# Substitutions in a minibinder against mitochondrial 5-demethoxyubiquinone hydroxylase

The starting design is a 70-residue minibinder that lays two helices against a largely helical, hydrophobic surface of mitochondrial 5-demethoxyubiquinone hydroxylase. All structures and binding effects described here are computed, not measured.

Target sequence: MTVLRQTTPLDHLLTEAQRALDTVFGNPPANRPYPATDTGEPGMDSAQRRHAAGLMRINHVGEVCAQGLYFGQAAVARDPATREHLLEAAQEETDHLAWCATRLGELDSRPSLFNPLWYAGSYTIGTLAGLRGDGWNLGFVVETERQVEAHLDEHLVDLPAGDLRSRAVIRVMKEDEARHAEHAEQAGARRLPFPIPGAMALASRVMKTIAYRI

Starting binder sequence: SREELLELLIEFAKAFIPFLRLNISISEEGIRNGEDVGRVTIARDFFKANLAVFQASLALFKRLLREERQ

Predicted starting complex, target first:
């Protein structure tokens, strides 16, 4: 009889609860400097500031969802090396989460009120992907990163022309997301079968509509 | 509008709850069949936790929508 490693159900729950609280409420510090540090404060009217805040809130929710996805995948990953890779990926997204929160504060706004819901949904999807195996884990990473990259492109067009600080943040985030997707593809990501990418895109549209406002 | 956002949240939660219930059921069958019980039990417990979050959220959204329509 093999003696299994003794992580109790309560230990798992407490670990994942701490991760959820850190992501949703914790505002952990970034490792890299804030990209807009040397960029001036634009003159924007209140409507422009609210619009910029809505777009940055969507970006912040995107990072909440990415962390939920990675932690959910890691929680049930079969291979310890894959689990560590997923946890490292989640840590790398902490910079983006922190930068978006900082920019929201600069715009006199706040993260989405429904971040616990967004996290729970993405965590569920991550857990499902992790049960399927490592190629599927990486495939969900690639699809998530590509959809986030596309939304960041839209935001670069849609932001108020004078919002240079938000643009500085988004440009670095976009570069990071593209690299993460390319790395996951090189690591053996499997293409997700139709209709999974479409369902992810539909869910993303619902989230964006809500998060833009609250 | 606030009403439109609440309606969207309600429809989202209503659609996701059956998905969570289905995956709990599939997980319980997997546990009964004895394959990979450790990982599948962890997943089932997380699906149950998320179901509770979505159920509580749905109840809250319905209450808020009723208040918005008064």

The binder's first helix runs from L5, beside target R213 and I214, through F12 and F16 to N23, beside target L128. The second helix returns alongside it, placing binder R39 near target R78, F47 against target T124, and F54 over target L117, A120 and G121. Each step alters the baseline, meaning the best design so far, and is compared with it.

## L5→A and F46→A

Is L5→A with F46→A predicted to help, hurt or be neutral? It helps greatly, and this design becomes the baseline.

In the binder's first helix, L5 touches target R213 and I214, while alanine keeps only I214. In the second, F46 lies against target H12, E16 and Y123, while alanine keeps only Y123. Elsewhere, binder L9 gains target W118, binder F16 and F19 gain target I125, and binder F12 loses target V206. Less bulk may let the helices settle better, though neither substitution can be credited alone.

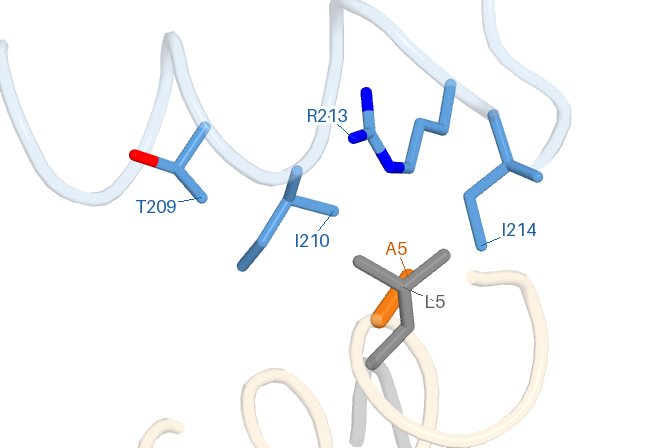
L5→A near target T209, I210, R213 and I214, with the old side chain gray, the new one orange and target residues blue. Here and below, any dashes link polar atoms that lie close in one sampled model; the text counts only contacts that most of the models share.

## F54→E

Would F54→E make the binder better? Probably not; predicted binding is far worse, and the baseline stands.

Binder F54 covers target L117, A120 and G121 from the second helix. With glutamate, the binder cannot be placed reliably, so its new contacts are unknown. The likely problem is that a charged group, costly to remove from water, replaces a ring suited to this nonpolar patch.

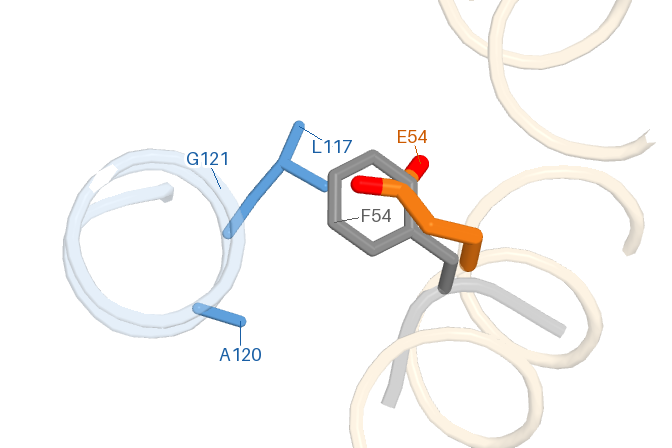
F54→E beside target L117, A120 and G121.

## N50→D

Does N50→D make the binder stick better? No, modelled binding worsens, so asparagine stays.

Midway along the second helix, N50 hydrogen-bonds to target T124 and the backbone of target A120. Aspartate keeps the T124 bond and still touches A120, but lacks the amide donor for the backbone bond. Binder F19 also loses target I125. Placing a negative charge in largely nonpolar surroundings may be the main cost.

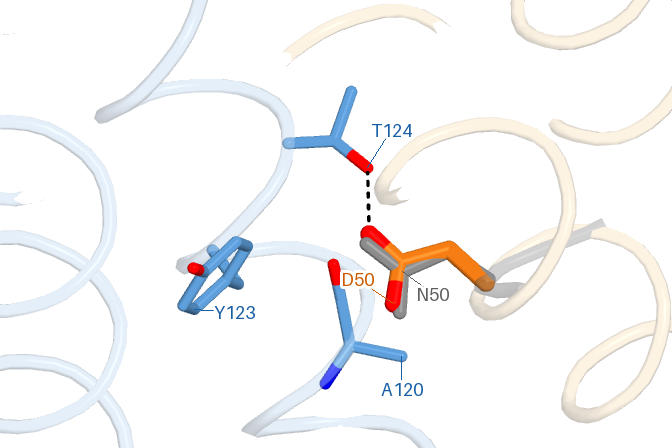
N50→D with target A120, Y123 and T124.

## L9→G

Is the predicted effect of L9→G on affinity positive, negative or null? Positive, and the glycine joins the baseline.

L9, in the first helix, rests against target F114, W118 and I210, whereas glycine only grazes I210. Binder F12 regains target V206, and binder S57 gains target F114 and L117. Meanwhile binder A5 loses target I214, and binder F61 loses target L117. Glycine usually destabilizes helices, so the benefit may come from making room for neighbouring side chains to fit.

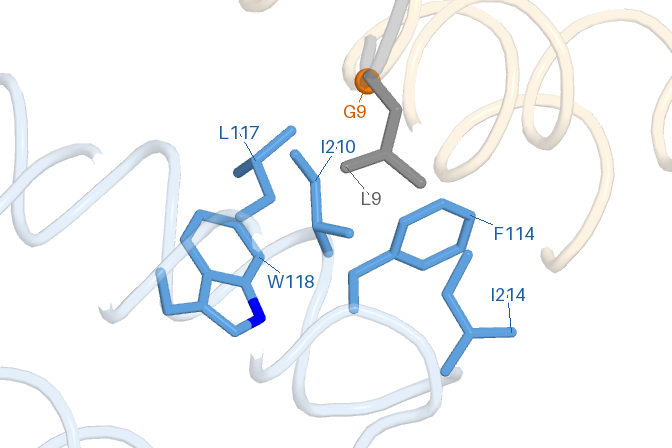
L9→G among target F114, L117, W118, I210 and I214.

## E11→K

If we introduce E11→K, should we expect improvement? No, expect no meaningful change, and the baseline keeps E11.

Neither glutamate nor lysine makes a lasting contact with the target from this first-helix position, which probably explains why reversing the charge matters so little.

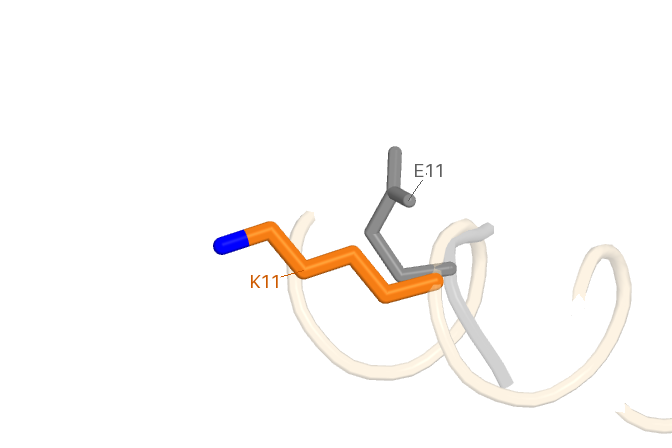
E11→K, with no target residue close enough to draw.

## F19→R and I42→K

Does F19→R with I42→K hurt or help predicted binding? Neither, and the pair is not kept.

In the first helix, F19 leans on target I125 and L128, while arginine finds no stable partner. In the second, I42 touches target H12 and V76, while lysine retains only H12. These hydrophobic contacts appear dispensable, although the pairing could hide opposing effects.

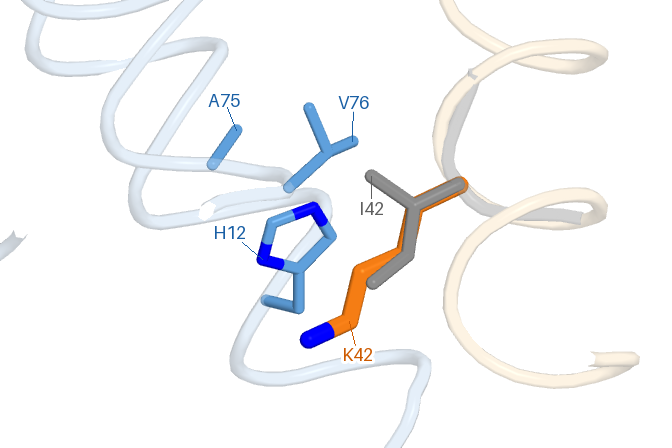
I42→K beside target H12, A75 and V76.

## I42→T

How does I42→T rate in the prediction: helpful, harmful or neutral? Neutral, so isoleucine remains.

Threonine keeps the contact with target V76 and exchanges target H12 for A75. It branches like isoleucine but is smaller and more polar, suggesting that this site does not need a large hydrophobic side chain.

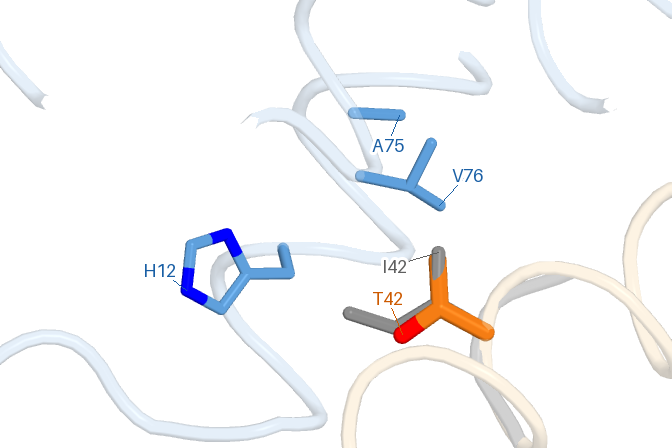
I42→T beside target H12, A75 and V76.

## L8→V

Would L8→V improve the binder? Probably not; computed binding looks unchanged, and the baseline holds.

From the first helix, L8 reaches target V206, T209 and I210. The shorter valine reaches only I210, but binder L60 picks up target L113 and binder F61 recovers target L117. Those gains may offset the loss.

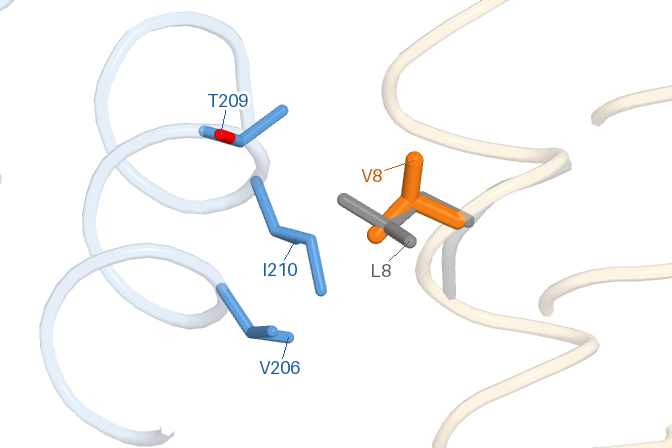
L8→V facing target V206, T209 and I210.

## I42→N

Does I42→N give the binder a better grip? No, predicted binding stays roughly where it is, and the substitution is set aside.

Asparagine touches target H12 but gives up V76, and binder R39 loses both its packing and its backbone hydrogen bond with target L131. As with lysine and threonine, a polar residue seems acceptable at binder position 42.

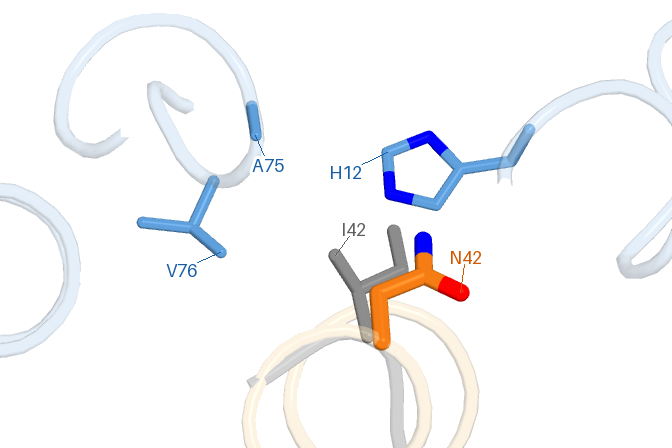
I42→N beside target H12, A75 and V76.

## S25→E

Is the computed effect of S25→E on affinity positive, negative or null? Null, so serine stays.

Neither residue at this first-helix position engages the target consistently. The added carboxylate presumably stays in water, where it has little influence on the interface.

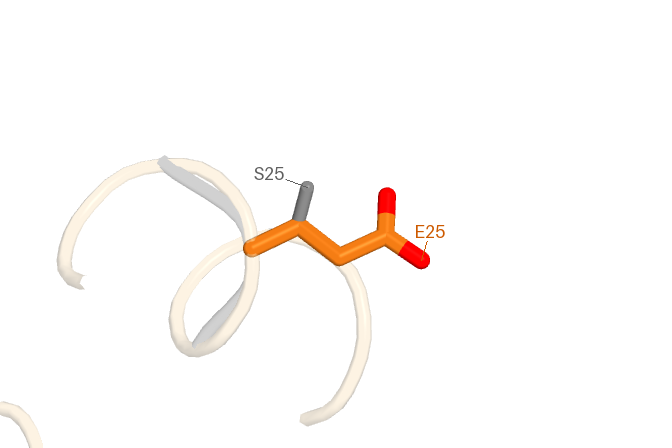
S25→E, with no target residue near enough to show.

## L6→F and F54→L

Should we expect L6→F with F54→L to improve the binder? No, expect a decline, and neither is carried forward.

In the first helix, phenylalanine keeps L6's contact with target I214 and adds L113 and F114. Leucine at binder position 54 retains target L117 but loses A120 and G121. Binder A5 and A13 gain target I214 and L117 respectively, while binder V53 loses target P116 and A120, and binder S57 loses target F114. Given the glutamate result, removing the F54 ring is a plausible cause, but this step does not isolate it.

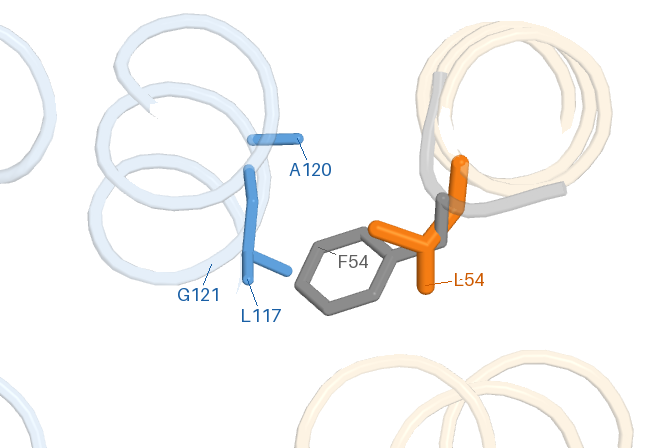
F54→L over target L117, A120 and G121.

## R2→P and F47→R

Does R2→P with F47→R help or hurt modelled binding? It hurts, and the baseline is retained.

At the start of the first helix, proline touches target R213 where R2 touches I214. In the second, F47 spans target T124, T127 and L128, whereas arginine offers a hydrogen bond to T127. Binder A43 gains target T127, and binder R39 loses its bond to the backbone of target L131. A polar bond may be a poor trade for broad aromatic packing, though the proline could also contribute.

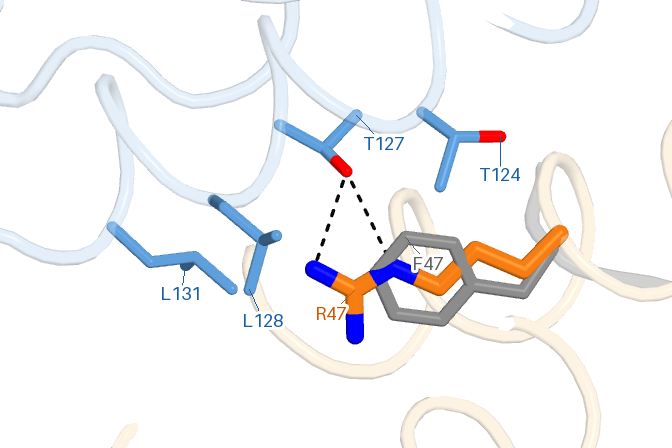
F47→R near target T124, T127, L128 and L131.

## A56→E

Is A56→E predicted to be helpful, harmful or neutral? Neutral, and alanine stays.

Although it lies close to F54 along the binder's second helix, this position has no persistent target contact with either side chain. Glutamate is probably tolerated here because it need not be buried.

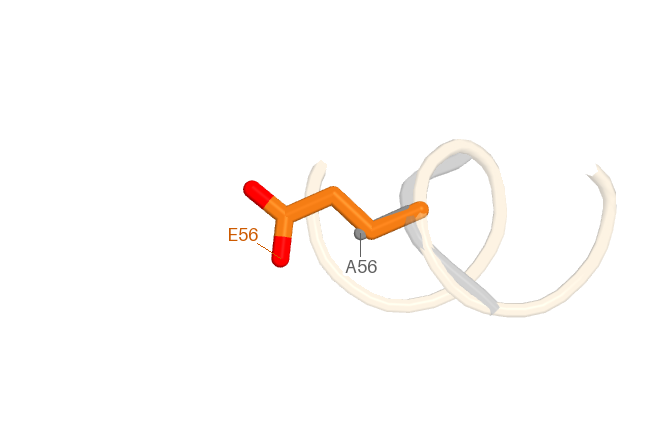
A56→E, with no target residue within drawing distance.

## L6→N

Would L6→N make a better binder? Probably not; the prediction looks unchanged, so leucine remains.

Binder L6 rests against target I214, which asparagine only brushes. This contact with the very end of the target chain appears to contribute little.

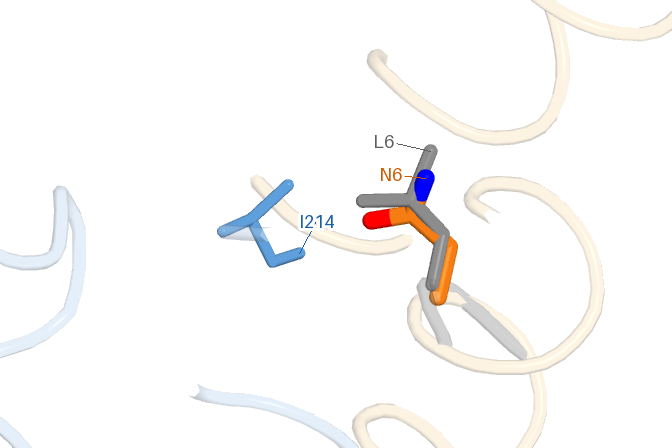
L6→N next to target I214.

## L8→Y and N50→A

Does L8→Y with N50→A make the binder hold on more tightly? No, predicted binding is about the same, and the pair is left out.

Tyrosine keeps target T209 and I210 but loses V206, while binder L60 gains target L113. Alanine still touches target A120 but forfeits N50's hydrogen bonds to A120 and T124. Unless tyrosine compensates, those bonds are dispensable, which supports charge as the trouble with N50→D.

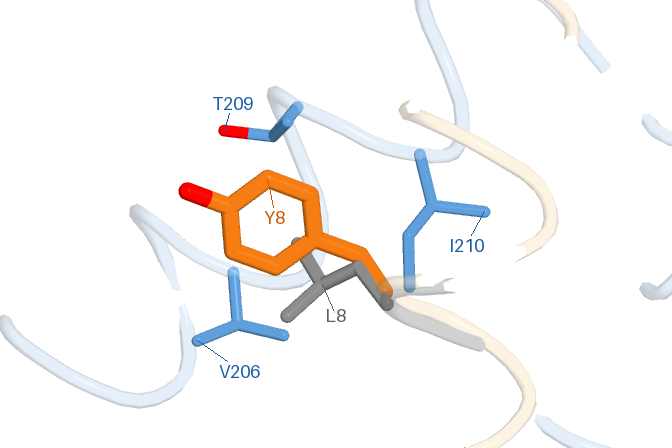
L8→Y facing target V206, T209 and I210.

## R39→Q

Is the expected effect of R39→Q on affinity positive, negative or null? Null, and the baseline keeps arginine.

Early in the second helix, R39 hydrogen-bonds to the backbone of target V76, G130 and L131 and lies against target R78 and L131. Glutamate simply touches V76. Arginine also brings a positive charge close to that of target R78, so relief from repulsion may balance the lost bonds.

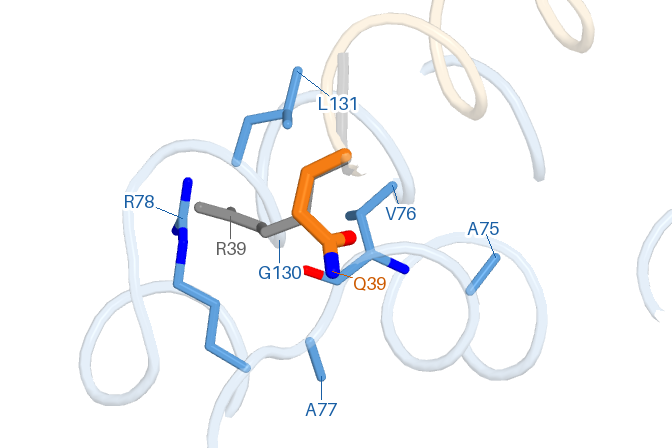
R39→Q near target V76, R78, G130 and L131.

## V53→F and S57→F

If we introduce V53→F and S57→F, should the binder improve? No, a decline is expected, so the smaller residues stay.

Both lie in the second helix. V53 touches target P116 and A120, while its replacement keeps only P116. S57 touches target F114 and L117, while its replacement meets P116 and L117. Binder A5 gains target I214, but binder L60 and L64 lose target F114, and binder I42 loses target H12. One or both rings may prop the helix away from the surface.

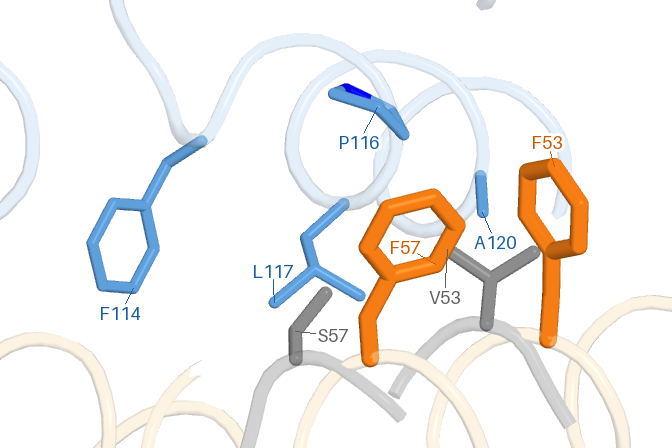
V53→F and S57→F beside target F114, P116, L117 and A120.

## R39→Y

Does R39→Y hurt or help computed binding? Neither, and it is not adopted.

Tyrosine lies against target V76 and R78, without arginine's backbone hydrogen bonds, its contact with target L131 or its positive charge. As with glutamine, lost bonds and reduced repulsion may roughly cancel.

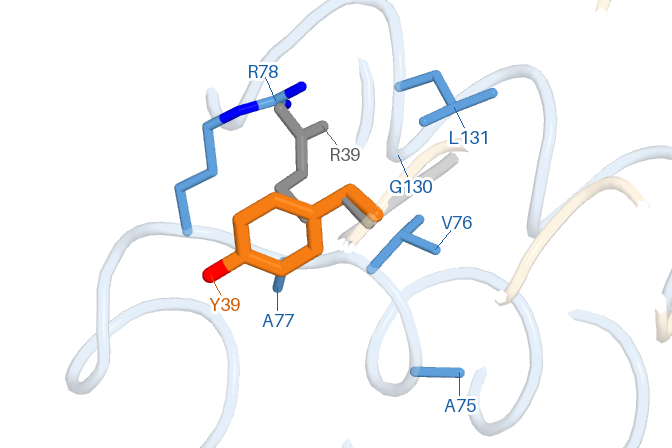
R39→Y near target V76, R78, G130 and L131.

## The design with L5→A, L9→G and F46→A

The best design of the series carries L5→A, L9→G and F46→A. Its predicted binding is far better than that of the starting design, and its interface is modelled with confidence.

Final binder sequence: SREEALELGIEFAKAFIPFLRLNISISEEGIRNGEDVGRVTIARDAFKANLAVFQASLALFKRLLREERQ

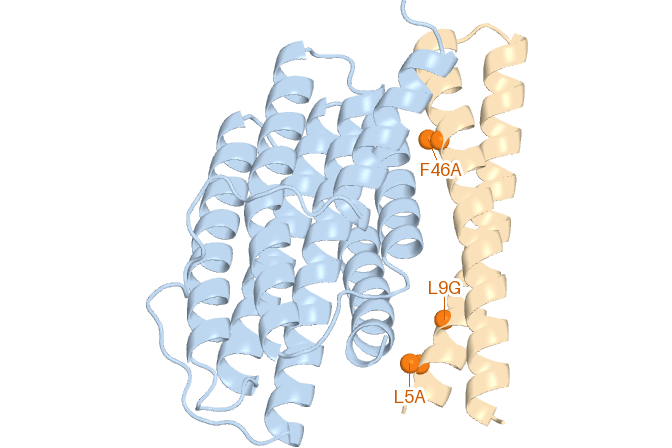
The whole final complex, with the target pale blue, the binder pale orange and the side chains that differ from the start as orange spheres.

## What this target wants from a binder

The predictions favor aromatic coverage of the target helix running from L117 to L128. Binder F54 has the clearest support, while the case for F47 rests on a paired substitution. Binder F12 and F16 meet the same helix, and binder L60, F61 and L64 gather around target F114, although these positions are not varied.

Around that core, the predictions favor small side chains on the binder: alanines at 5 and 46, judged together, glycine at 9, and valine and serine at 53 and 57 over a pair of phenylalanines. Binder positions 6, 8, 39 and 42 touch the target but tolerate different side chains, as 19 does in a paired step. Positions 11, 25 and 56 lie off the interface and accept the charges tried.

The predictions disfavor charge in the central interface, particularly an acidic residue at binder position 50 or 54 and possibly arginine at 47. Overall, they favor keeping the central rings, leaving position 50 neutral and avoiding bulk that could hold the helices off the target.